The binder covered a largely helical, hydrophobic surface, edged by arginines and short strands, on an actinomycete nitroreductase family deazaflavin-dependent oxidoreductase. All structures and outcomes described here were computed with a structural model and remain unverified by experiment.

Target sequence: MSTSSTPPATGTPAVESAGRGRLRLQTAVDAAMRALLRSPLHRLLSAKLMIVTVVGRKTGRVYPNPVGYAESDGALLVGTAAGWRRNLRAGEPVRITWRGRERLADWEVISGEDEIAEPYRIILTQNPTHGRFAGIGLDADGNVEREQLRAAIGRGTVVVRLRPRSMR

Starting sequence of the 83-residue, four-helix minibinder: SAEEDEQEVLELQDELIDEVEKLAKLAAKAGLGDLPKVRKQMRKVWRVFERFDAAVARAPRLRSTYAGAKFREQLTLMYNALN

A model of the two together, with the target as the first chain:
Amino acid sequence: MSTSSTPPATGTPAVESAGRGRLRLQTAVDAAMRALLRSPLHRLLSAKLMIVTVVGRKTGRVYPNPVGYAESDGALLVGTAAGWRRNLRAGEPVRITWRGRERLADWEVISGEDEIAEPYRIILTQNPTHGRFAGIGLDADGNVEREQLRAAIGRGTVVVRLRPRSMR
Amino acid sequence: SAEEDEQEVLELQDELIDEVEKLAKLAAKAGLGDLPKVRKQMRKVWRVFERFDAAVARAPRLRSTYAGAKFREQLTLMYNALN
């Protein structure tokens, strides 16, 4: 009798139904993203995104992750709560595809509220729709709403700062 | 009630899945001349997604299920790039 390696579901029937639907939704969104990237419309997407390619810690599989980014002082800033960032390996650069070129990039994860605030302000300024679904907005003075930032950090939001390595 | 708020999330989740699947089908056969219809479907996906996300905010017990979900970032990227 084989045993499941999947962690047991916990919580109410609604939580379990949400979990199953999350997987279906992720599958559908992955399919839509792949279809767009394979279509003649792919250039609209590639103008706004880069690919961060990680190797899964448990699976060993290569996972190309299309992500939006902001640019600042030679760095690429990615605000994310997604799990792919957990596969970044200390002491190793990460592979990116940026502006049509594959590069290695040094990376750091920024998670402290004071440290993340300015990088996140830059992200929100360059990508206005990002903030809606990260749950982080700008106040009337153009600064990050700190209560919202703190809440997003509590939900797992970080900034990944990437510095592409020189070609030379 | 909490049950009503959670049911709303589940219903919007199903609606969102349907609209994203329609987007995937359109994109799979799209030529450059199909940009307007792909754009229109993406805006419909986005409207449902906004309602879904608002519903999750009202359903505290479901919030952790969607924490860190990659599809939020992907939908935002697609919307931003197409609109």

Each mutant was compared with the parent, the best design up to that point. The first carried Q13E, in binder helix 1, where Gln13 lay against target Gly21 and hydrogen-bonded to the Arg22 backbone. The variant was predicted to bind about as well as the parent. Glutamate, similar in shape, kept both interactions.

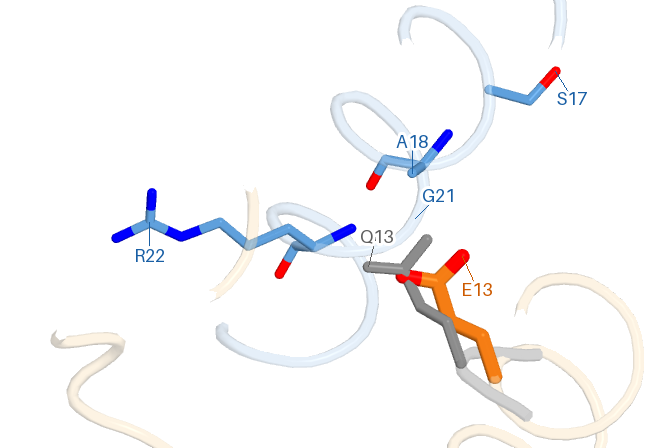
Q13E beside target Gly21 and Arg22, with the old side chain in gray, the new one in orange and target residues in blue. These views use one predicted model apiece and draw its polar contacts as dashes; the discussion ignores those that don't recur across predictions.

V20T changed a helix 1 valine that rested on target Ala28 and Val29. Relative to the parent, it made an equivalent binder in the model. Threonine touched the same residues, probably because it shares valine's branched shape.

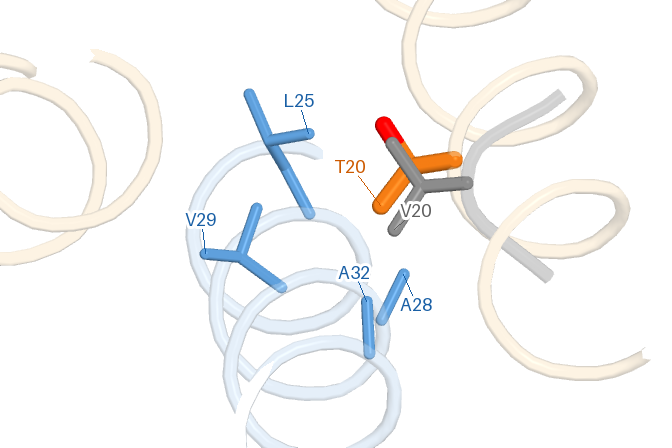
V20T with target Leu25, Ala28, Val29 and Ala32.

L10Q replaced a helix 1 leucine in contact with target Ser17 and Ala18. The predicted outcome was no change in affinity. Glutamine hydrogen-bonded to Ser17, which may have offset the lost packing.

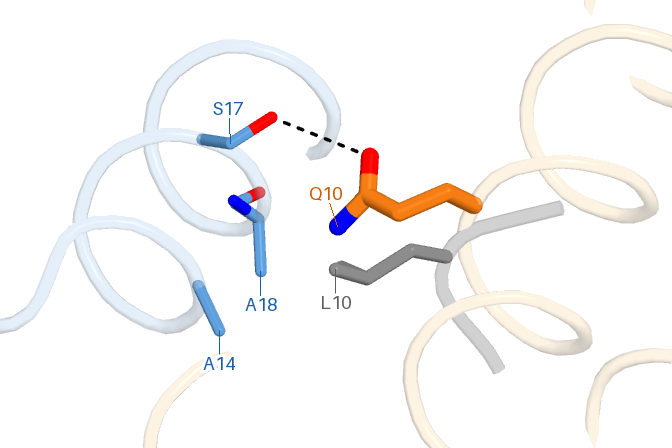
L10Q with target Ala14, Ser17 and Ala18.

T76E altered binder helix 4, where Thr76 touched target Thr129. The variant showed neither gain nor loss in predicted binding. Glutamate reached target Phe133 as well and formed a salt bridge with Arg132, but binder Phe49 left Phe133, possibly cancelling any benefit.

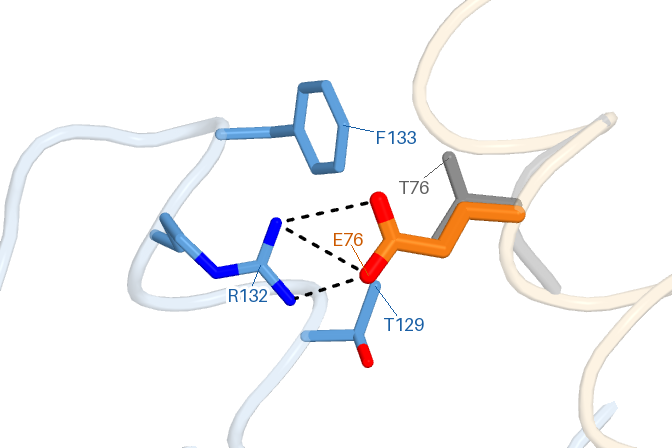
T76E with target Thr129, Arg132 and Phe133, the old binder superimposed on the new pose.

D14E/Y66F combined mutations in helices 1 and 3. Asp14 had formed a salt bridge with target Arg24, and Tyr66 had leaned on target Ala18 and Arg22. The pair yielded a binder computed to match the parent. Both replacements preserved these contacts, suggesting that the tyrosine hydroxyl was dispensable.

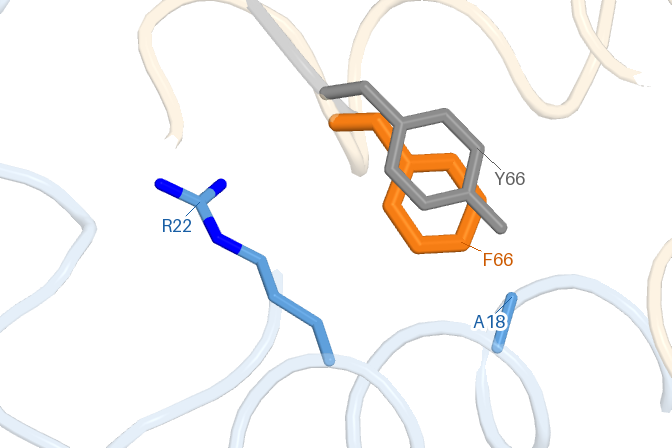
Y66F with target Ala18 and Arg22.

F71A removed a helix 4 ring that lay across target Leu25, Gln26 and Val29, from a residue whose backbone hydrogen-bonded to Gln26. No change in affinity was predicted. Alanine retained all these contacts, so they apparently did not require a large side chain.

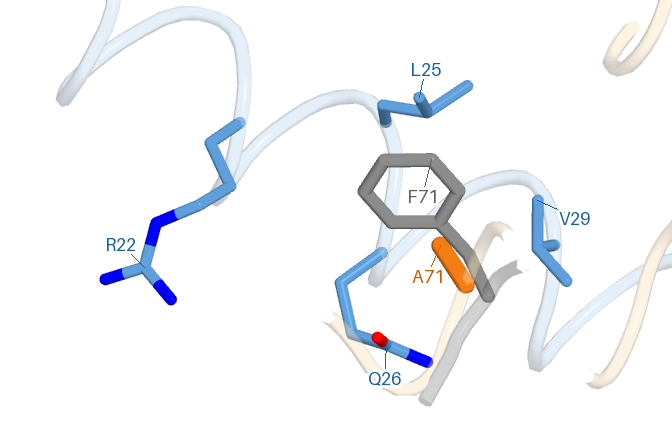
F71A with target Arg22, Leu25, Gln26 and Val29.

Q13E/F71Y changed both the glutamine beside target Gly21 and Arg22 and the ring over target Leu25, Gln26 and Val29. Modelled binding was about level with the parent's. Both conservative replacements reproduced the earlier contacts.

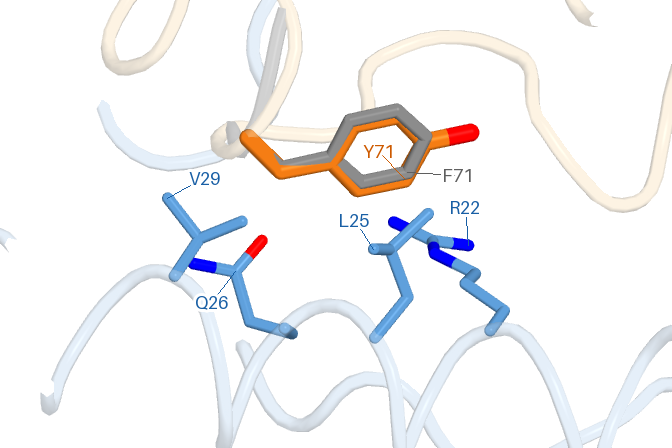
F71Y, in the Q13E/F71Y mutant, with target Arg22, Leu25, Gln26 and Val29.

D14E/F71Y lengthened the acid paired with target Arg24 and added a hydroxyl to the same ring over Leu25, Gln26 and Val29. The pair made a better predicted binder and became the parent. Glu14 kept the salt bridge, while Tyr71 kept Leu25, Val29 and the backbone hydrogen bond but no longer packed against Gln26. Binder Ile17 gained target Gly21, and binder Glu73 gained His130 and Phe133 as binder Phe49 lost Phe133. A small adjustment of the interface may have been responsible. Neither mutation could be credited alone, and each had already appeared in a neutral pair.

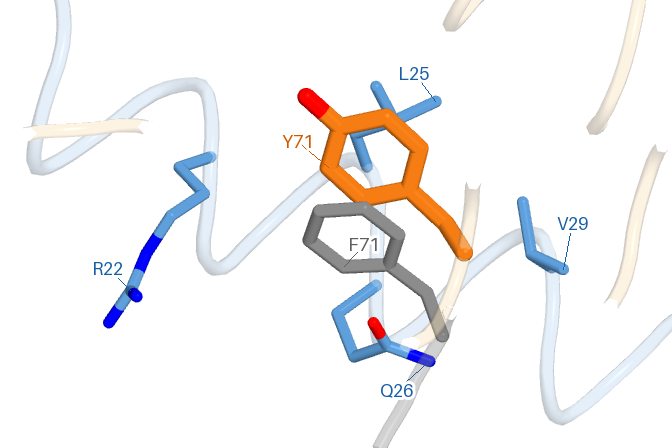
F71Y, in the D14E/F71Y mutant, with target Arg22, Leu25, Gln26 and Val29.

Y66L/L82W replaced the tyrosine on target Ala18 and Arg22 and a helix 4 leucine that, in this parent, touched target Leu44. The predicted outcome was a large loss of affinity. Leu66 kept the tyrosine's partners, whereas Trp82 met target Leu36 and Leu41 instead of Leu44. The bulky indole may have fitted poorly among these leucines, or position 66 may have needed a ring; the mutations were not tested separately.

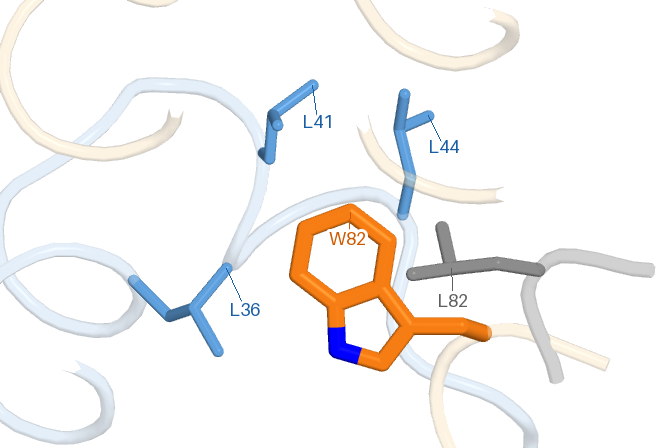
L82W with target Leu36, Leu41 and Leu44.

Q13E was then made in the D14E/F71Y parent, where Gln13 still contacted target Gly21 and the Arg22 backbone. The variant was predicted to bind worse and was dropped. Glutamate again kept both contacts, but distant ones shifted: binder Glu73 lost target His130 and binder Leu77 exchanged Leu49 for Val67, while binder Glu50 gained a salt bridge with Arg132. The local contacts did not explain why a previously neutral mutation was unfavorable in this background.

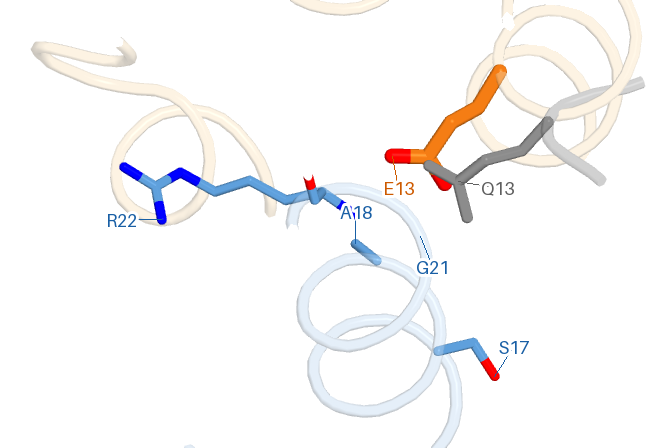
Q13E, in the D14E/F71Y background, with target Ser17, Ala18, Gly21 and Arg22.

L10I/T65D changed Leu10, then resting on target Ala14, Ser17 and Ala18, and helix 3 Thr65, which touched Ala18. The result was a binder modelled as equivalent to the parent. Isoleucine kept both alanines, and aspartate only grazed target Arg22, suggesting that this end of the interface tolerated looser packing.

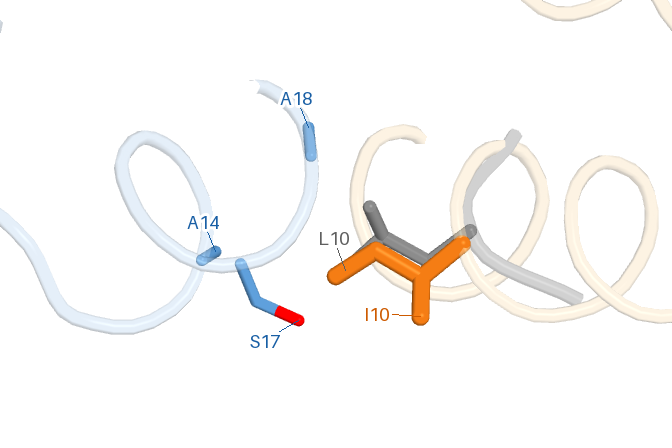
L10I with target Ala14, Ser17 and Ala18.

L75K put a charge in place of a helix 4 leucine that contacted target Val29. A gain of affinity was predicted, and the mutant became the parent. Lysine lay against target Phe133 instead, and binder Tyr71 lost its contacts with Leu25, Gln26 and Val29. Binder Leu23 gained target Leu36, binder Arg39 gained Leu44, and binder Gln13 added a hydrogen bond to the Ala18 backbone. Lysine's long aliphatic stem and terminal charge can both suit an aromatic ring, but the benefit probably also involved a repositioning of helix 4.

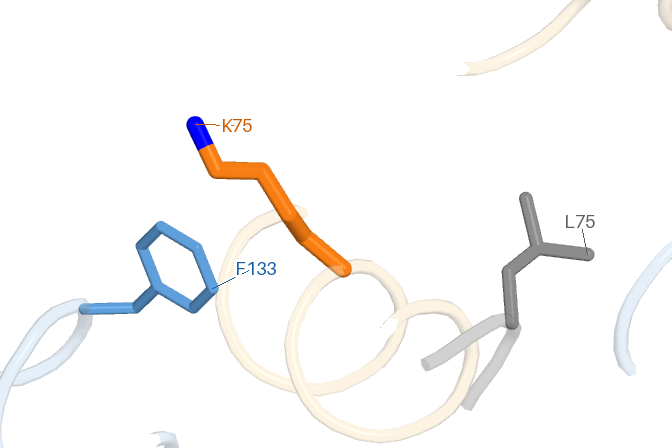
L75K with target Phe133, the old binder superimposed on the new pose.

R61V shortened a helix 3 arginine that only brushed target Val15. The variant brought no predicted gain or loss. Valine made equally little contact, consistent with a peripheral position.

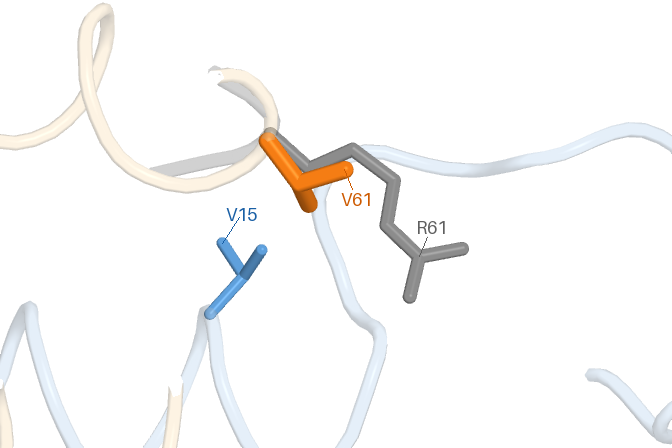
R61V with target Val15.

L32I changed a helix 2 leucine that sat against target Pro40. It left the binder comparable to the parent in computed affinity. Isoleucine kept the contact, and either isomer seemed able to cover the proline.

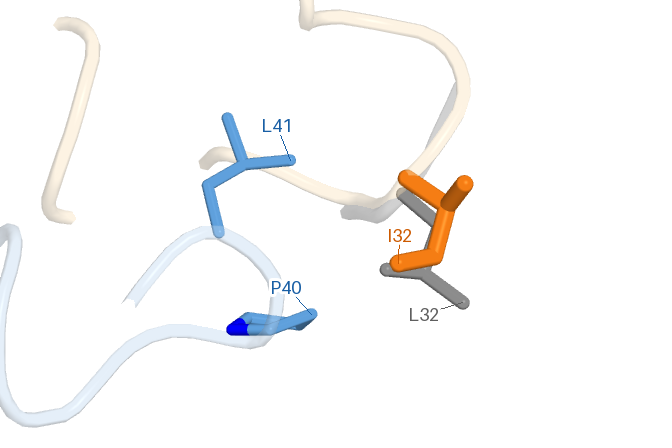
L32I with target Pro40 and Leu41.

E6R reversed the charge of a helix 1 residue touching target Ala14. Predicted affinity was essentially unchanged. Arginine also touched Ala14, whose methyl group presumably had little preference for either charge.

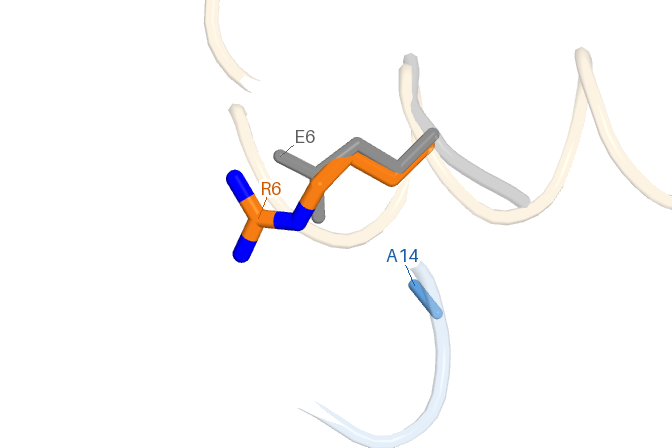
E6R with target Ala14.

The best design overall was D14E/F71Y/L75K, which had a confidently modelled interface and was predicted to bind far better than the starting design.

Final sequence: SAEEDEQEVLELQEELIDEVEKLAKLAAKAGLGDLPKVRKQMRKVWRVFERFDAAVARAPRLRSTYAGAKYREQKTLMYNALN

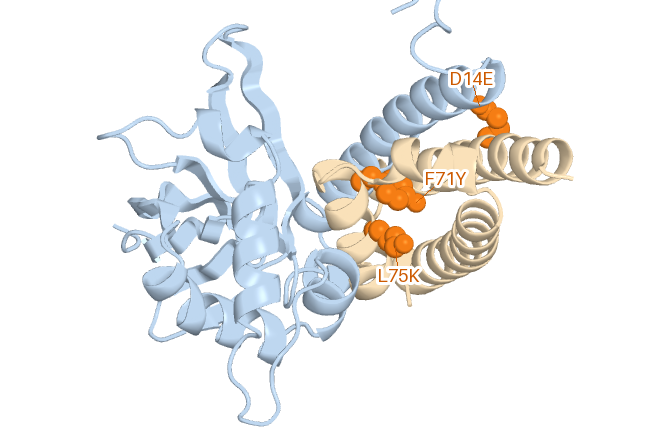
The final complex, with the target in pale blue, the binder in pale orange and side chains that differ from the start as orange spheres.

Overall, the predictions favored a mostly nonpolar face along the target helix running from Ala14 to Leu36. Binder Leu16, Ile17, Val20, Leu23, Ala24 and Ala27 supplied much of it, Leu32, Leu35 and Val38 covered target Pro40, Leu41 and Leu44, and Leu62 and Tyr66 lay by target Ala18. Most of these positions were not varied, so their roles were inferred from contacts. Polar anchors included binder Glu14 opposite target Arg24, and Lys70 and Gln74 opposite target Asp30.

The favored mutations were lysine at binder position 75, against target Phe133, and glutamate at 14 together with tyrosine at 71, although Tyr71 no longer contacted the target in the final model. Positions 6, 10, 20, 32, 61, 65 and 76 tolerated the replacements tried without predicted benefit. The predictions argued against glutamate in place of Gln13 once D14E/F71Y was present, and most strongly against combining leucine at 66 with tryptophan at 82.